Design review of a minibinder against chorismate mutase

The starting design is a 64-residue minibinder with two helices, and it has no reliably predicted position on its target, a chorismate mutase from Alphaproteobacteria. All structures and binding changes here are computed, not measured.

Target sequence: MKKCRTLNEVRKNIDTIDNQIVKLLIKRSSFVLQATYFKTKKSQLIDRRRIGKIIDRVRSIAKKNKLEPIIAEKIFRRMIDQFIALETKEFSRINKKR

Starting sequence: SDEEFIAWLRNQIRSLRRRIEEIEAASESASGSQAAENARIVRSLKRAKRDLERILEKEEAAQN

Predicted structure:
């Protein structure tokens, strides 16, 4: 792990990490949108069992890696909410002719 | 890295194109309700492919 000498150096490293996070969000978004063609009902857009499994997994990864699990959980819950909203919009667009 | 992300984009676009072609070919012999379902799937895949193409264009333009 690189030790930074200035606040400016710290911020540059955070900026690099934030860019990587956004690219991972783009990858996740691609698969979330592809999932819409497997769904025939709006009730399938919110899968509480799957959400629970995701949260359990990310809390476990955080705990093993010295991040407070609640940080990972709160971030992933908000991210999942946003992707459900995205999927809802796409589901409606695909099915408006039906 | 940016190069790895661009490679991923290109691979996903190619995968989507192939999947679209496979479904369109299968639809030539499909019945009415199966053909309608396949058209819905193809529409979704074409949208996903177009979205990734737009992102790839932006990434390639920014690489200079």
């Amino acid at each position: 792990m690189k030790k930074c000498r200035t606040l400016n150096e710290v911020r540059k490293n955070i900026d690099t990490i934030d860019n990587q996070i956004v690219k991972l969000l783009i990858k996740r978004s691609s698969f979330v949108l592809q999932a819409t063609y497997f769904k025939t009902k709006k009730s399938q857009l919110i899968d509480r069992r799957r959400i629970g499994k995701i949260i359990d997994r990310v809390r476990s990864i955080a705990k093993k890696n010295k991040l407070e699990p609640i940080i990972a959980e709160k971030i992933f819950r908000r991210m999942i909410d946003q992707f459900i909203a995205l999927e809802t919009k796409e589901f409606s667009r695909i099915n408006k002719k039906r | 890295s940016d190069e790895e992300f661009i490679a991923w984009l290109r691979n996903q676009i190619r995968s989507l194109r192939r999947r679209i072609e496979e479904i369109e070919a299968a639809s030539e012999s499909a019945s009415g309700s199966q053909a309608a379902e396949n058209a819905r799937i193809v529409r979704s895949l074409k949208r996903a492919k177009r979205d990734l193409e737009r992102i790839l264009e932006k990434e390639e333009a920014a690489q200079n």

Each mutant is built on and compared with the template, meaning the best design so far. Replacements always refer to the binder.

Put simply, A48L is predicted to make the binder stick more tightly. The design now has a credible pose, with this helix 2 leucine lightly touching target S30, L33 and Q34. The larger nonpolar side chain may help seat the helix, though the contact is sparse. A48L enters the template.

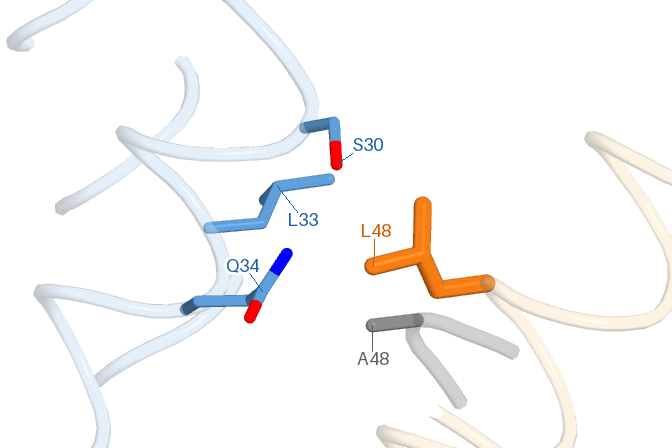
A48L beside target S30, L33 and Q34, with the old side chain gray, the new one orange and target residues blue. These views use one predicted model apiece and draw its polar contacts as dashes; the text goes by what most predictions agree on, which may be fewer bonds.

Next to the template, the F5E+W8Q mutant is predicted to bind far worse. In the template's helix 1, F5 rests against target K23, I26 and K27, and W8 against target K27, S30 and F31. With both rings replaced by polar groups, no dependable pose remains. The rings probably cover nonpolar surface, including the lysines' carbon chains.

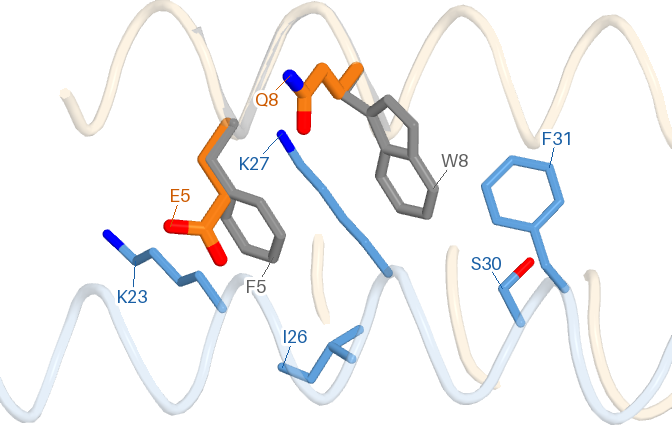
F5E+W8Q laid onto the template's pose, with target K23, I26, K27, S30 and F31.

Checked in silico, F5R+W8Q+L48I looks like a large downgrade. The same two rings go, the leucine near target S30, L33 and Q34 changes shape, and the binder can no longer be placed reliably. Neither charge at position 5 works alongside W8Q, and the isoleucine's own effect cannot be separated.

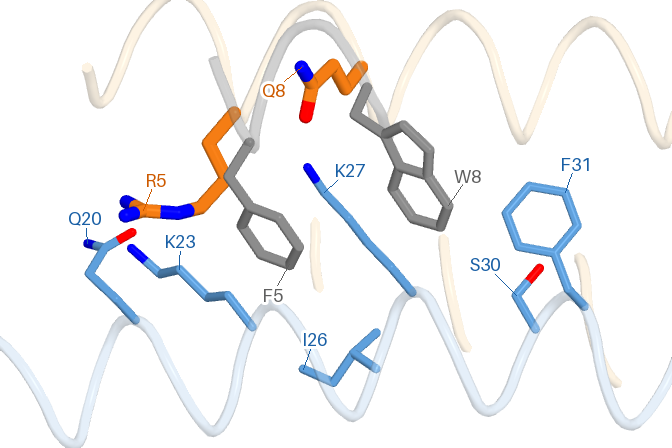
F5R and W8Q laid onto the template's pose, near target K23, I26, K27, S30 and F31.

The binder bearing L16I+S44G is expected to engage the target more tightly than the template does. Position 16, in helix 1, only grazes target Q34 before and after. In helix 2, S44 lies against target Y37 and hydrogen-bonds to target E90, whereas G44 makes a backbone hydrogen bond to that tyrosine. Binder R40 and R43 gain hydrogen bonds to target N95 and the I94 backbone, respectively, while binder W8 loses target S30. Glycine may let the helix settle closer, although neither replacement is tested alone. Both are kept.

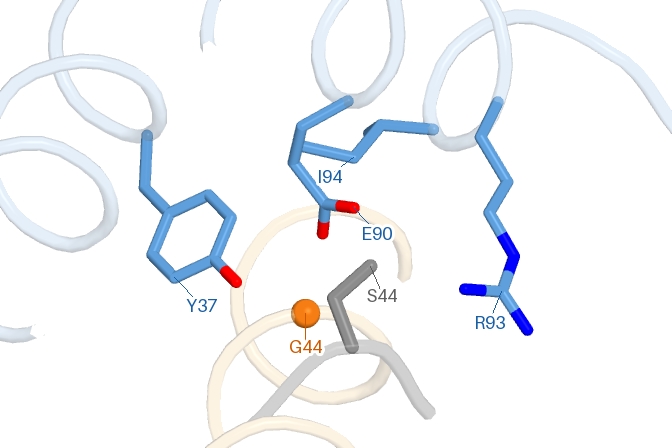
S44G with target Y37, E90, R93 and I94.

If we introduce E57A, modelled binding stays about the same. Neither side chain at this helix 2 position makes lasting contact with the target, and the template keeps its glutamate.

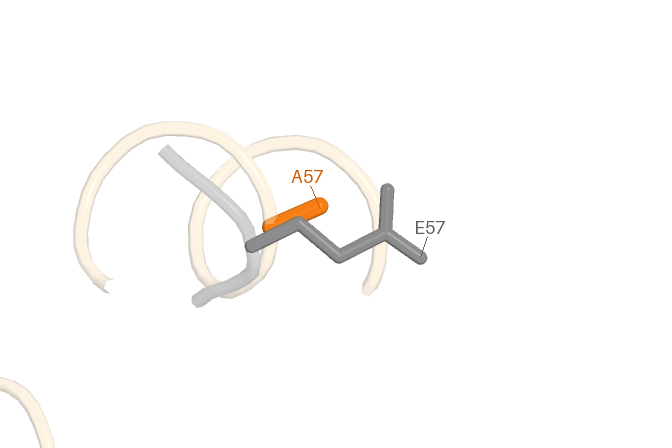
E57A, with no target residue near enough to draw.

F5W+L48F greatly weakens predicted binding. The template sets F5 against target K23, I26 and K27, and L48 against target S30 and Q34, but the mutant has no trustworthy pose. Both replacements stay hydrophobic while adding bulk, so at least one site may have limited room.

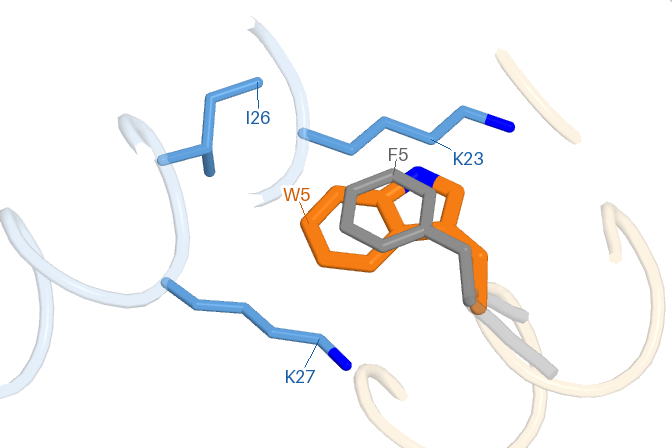
F5W with target K23, I26 and K27.

Put simply, W8K+G44F makes the modelled binder stick far less tightly. Lysine removes the ring lying on target K27 and F31, and phenylalanine adds bulk where the binder backbone bonds to target Y37. Either could explain why the pose becomes uncertain.

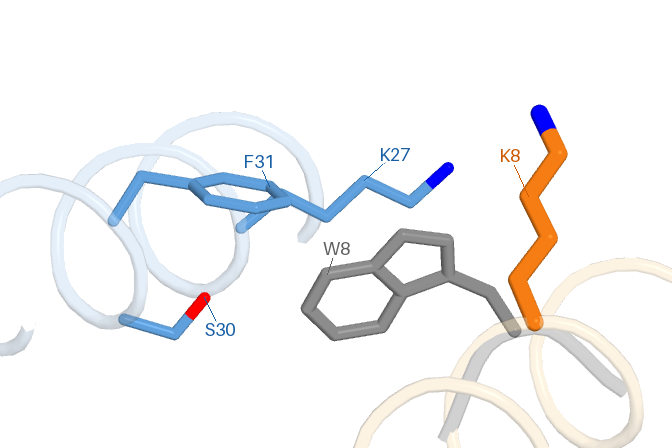
W8K laid onto the template's pose, with target K27, S30 and F31.

Compared with the template, the L45F mutant is computed to bind better. Leucine at this helix 2 position meets only target Y37, while phenylalanine reaches target Q34, Y37 and F38. A broad ring plausibly suits the two neighboring aromatic side chains. L45F is carried forward.

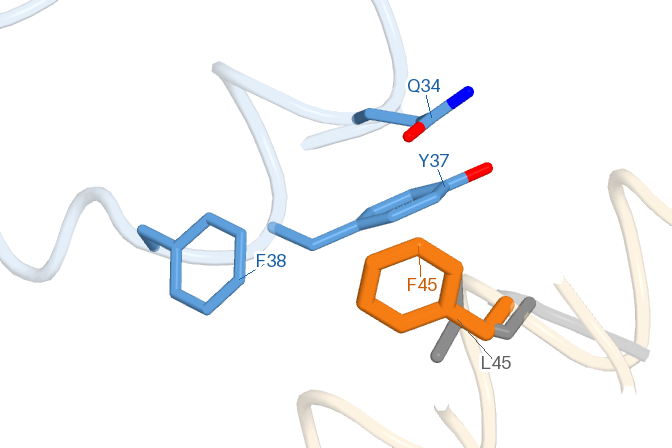
L45F with target Q34, Y37 and F38.

In silico, F5I+L48F looks like a severe downgrade. It alters the side chains resting on target K23, I26 and K27 and on target S30, Q34 and Y37, leaving no convincing pose. Both mutants containing L48F fare badly, which suggests crowding there, but both also give up binder F5.

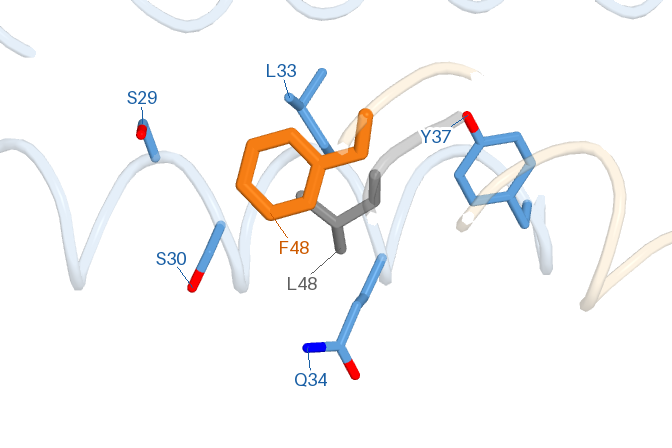
L48F with target S29, S30, L33, Q34 and Y37.

The binder bearing F5E+R43Y+I55Y is predicted to engage less tightly than the template. E5 touches target K23 and forms a salt bridge with it, but loses the ring's contacts with target I26 and K27. In helix 2, Y43 leans on target I94 in place of arginine's hydrogen bond to that backbone, and Y55 lies against target I26, which isoleucine only brushes. The new contacts apparently do not repay the losses.

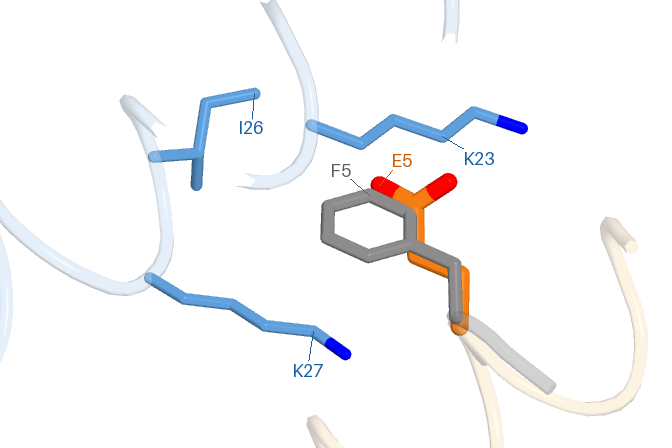
F5E with target K23, I26 and K27.

If we introduce D51W, the prediction is tighter binding. Aspartate at this helix 2 position has no stable partner on the target, whereas tryptophan reaches target I26 and S29. Binder I55 also settles against target I26. The large ring seems to extend the nonpolar interface, and D51W joins the template.

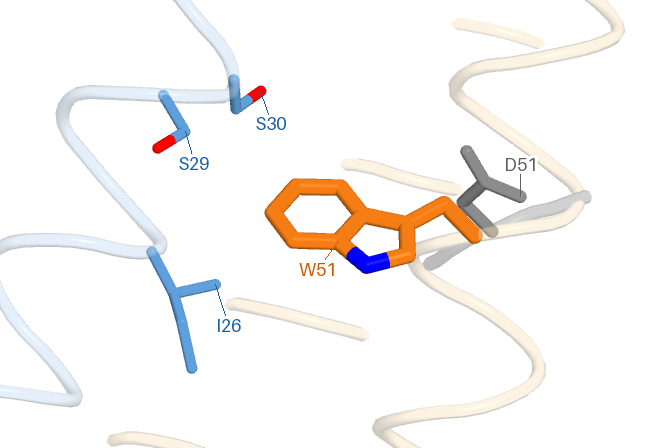
D51W with target I26, S29 and S30.

I16Q+R40N+F45M weakens computed binding. Position 16 remains marginal, skimming target Y37 as well as Q34. Binder R40 hydrogen-bonds to the target's K39 backbone and lies along its I94 and N95, while the shorter asparagine touches only I94, bonding to its backbone. M45 keeps target Y37 but loses Q34 and F38. Binder R43 also loses its bond to target I94, and binder L48 its contact with target Y37. The setback fits a preference for a ring at position 45, though the blame may be shared.

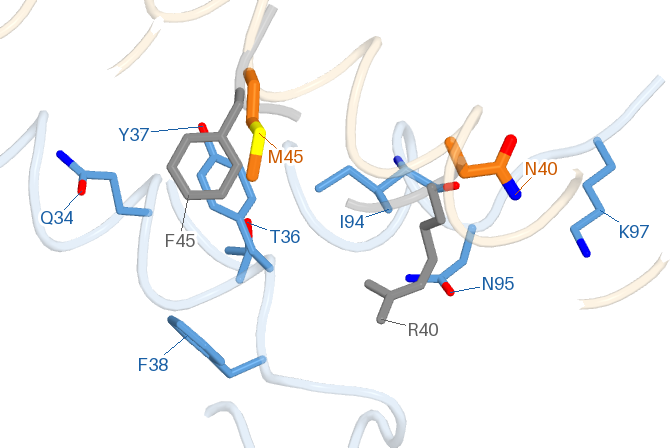
R40N and F45M near target Q34, Y37, F38, I94 and N95.

Put simply, R14A is expected to leave the binder sticking much as before. This helix 1 position has no persistent target contact with either side chain, and the replacement is not kept.

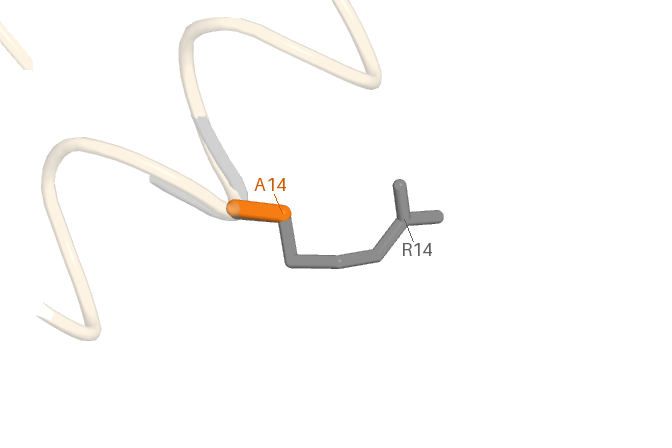
R14A, with no target residue close enough to show.

Next to the template, the D2Y mutant is predicted to bind worse. D2, at the start of helix 1, forms a salt bridge with target K23, which tyrosine hardly touches. Losing the charge pair is the likely cost.

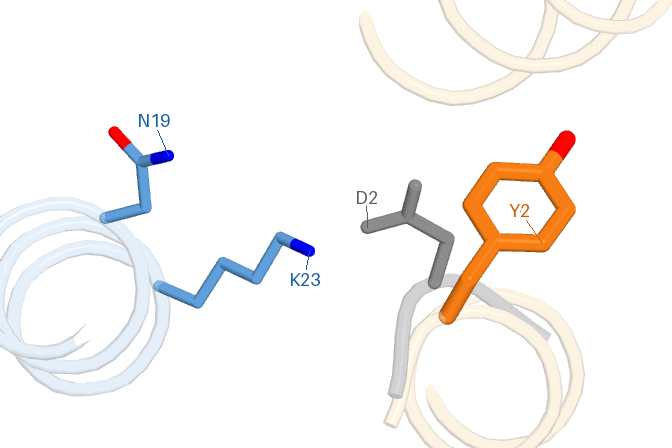
D2Y with target N19 and K23.

Checked computationally, R47V+L48A looks like a major downgrade. In helix 2, valine keeps contact with target R93 and removes the like charge beside it, but forfeits arginine's salt bridge to target E90. Alanine only brushes target L33 and Y37, where leucine fits against target S30, Q34 and Y37. Binder Q12 gains a hydrogen bond to target S30, and binder W51 gains contact with target S30 and L33, without making up the difference. Undoing A48L probably explains part of the loss.

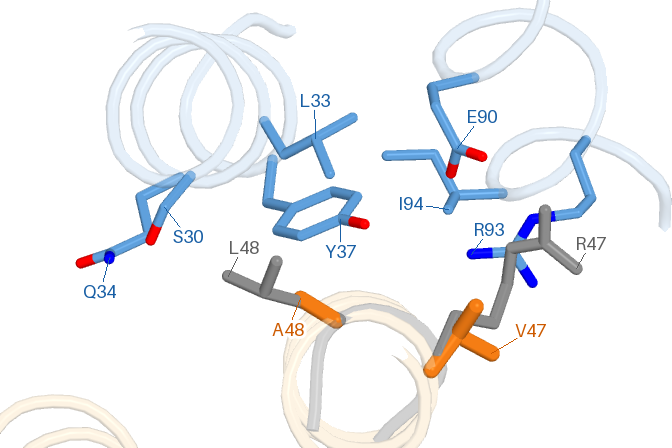
R47V+L48A near target S30, L33, Q34, Y37, E90 and R93.

The binder bearing G32P+E37N+K58T engages more tightly than the template in the model. All three lie in helix 2. Positions 32 and 58 have no sustained target contact, and position 37 just grazes target T40, both before and after. The contacts do not explain this gain. All three are carried forward.

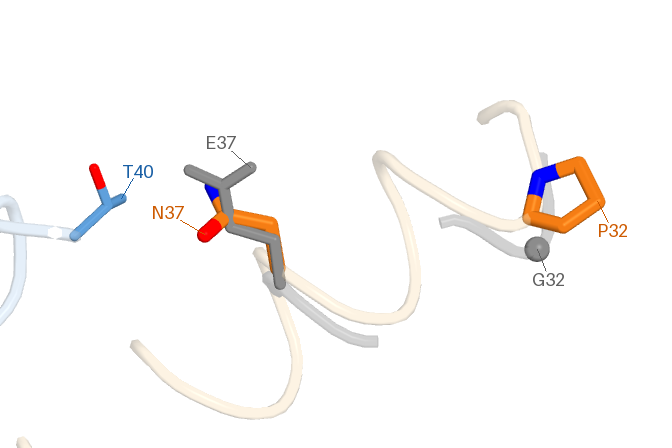
E37N and G32P with target T40.

If we introduce E21R, predicted binding holds roughly steady. Neither charge at this helix 1 position finds a lasting target partner, and the template is unchanged.

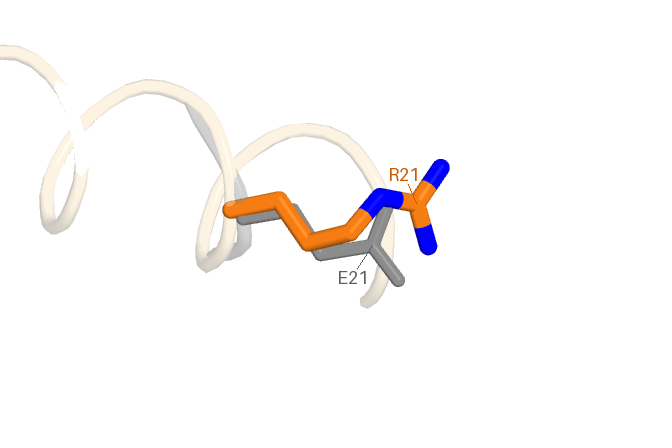
E21R, with no target residue within drawing range.

E22G has essentially no effect on modelled binding. This helix 1 position makes no regular contact with the target as glutamate or glycine, and the glutamate stays.

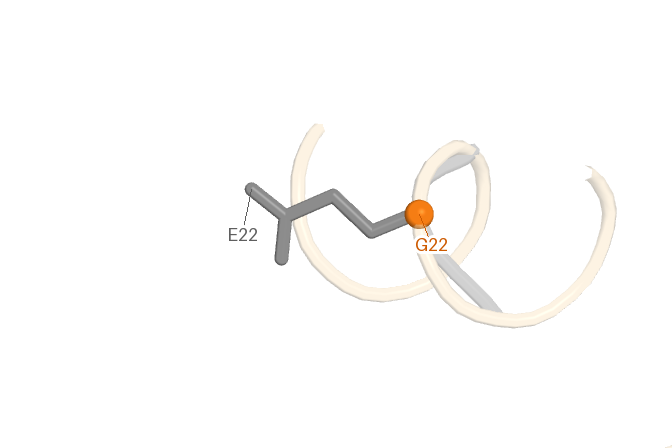
E22G, with no target residue close enough to appear.

Put simply, E3R+I23L is predicted to leave the binder sticking about as tightly as before. Neither helix 1 position holds the target consistently in either form, and neither replacement is adopted.

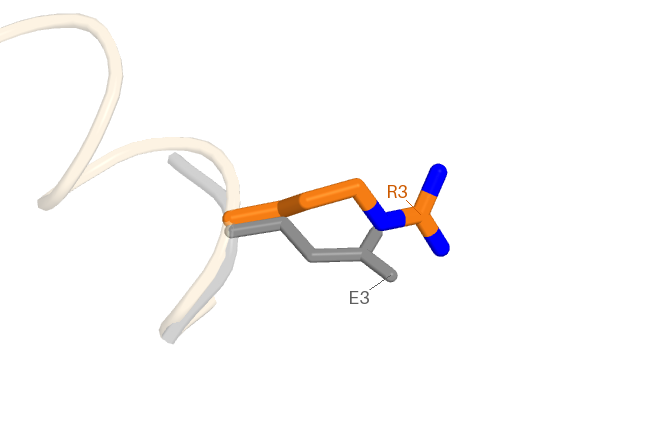
E3R, with no target residue near enough to include.

The best design overall carries L16I+G32P+E37N+S44G+L45F+A48L+D51W+K58T. It is predicted to bind far better than the start, with a confidently modelled interface.

Final sequence: SDEEFIAWLRNQIRSIRRRIEEIEAASESASPSQAANNARIVRGFKRLKRWLERILETEEAAQN

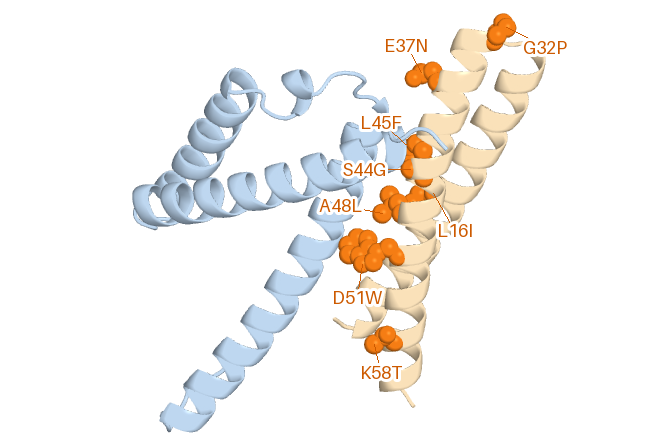
The final complex, with the target pale blue, the binder pale orange and side chains that differ from the start as orange spheres.

On helix 1, the predictions favor an acidic D2 paired with target K23, F5 against target K23, I26 and K27, and W8 against target K27 and F31. Every mutant replacing either ring fares worse, although none changes one alone.

On helix 2, they favor a hydrophobic face: I41 on target Y37 and F38, F45 on target Q34, Y37 and F38, L48 on target S30, Q34 and Y37, W51 on target I26 and S29, and I55 on target I26. The rings at 45 and 51 and the leucine at 48 have the clearest support, each from a single replacement. Position 44 appears best kept small, with its backbone bonded to target Y37. Arginines add polar links, R40 to the target's Y37 and K39 backbone, R43 to its I94 backbone and R47 to its E90.

The predictions argue against losing the charge at binder position 2 and, on evidence from combined replacements, against polar residues at 5 and 8, bulk at 44, shorter side chains at 40 and 47, or a ring at 48. Replacements at binder positions 3, 14, 21, 22, 23 and 57 make little computed difference, so those sites appear the freest to vary.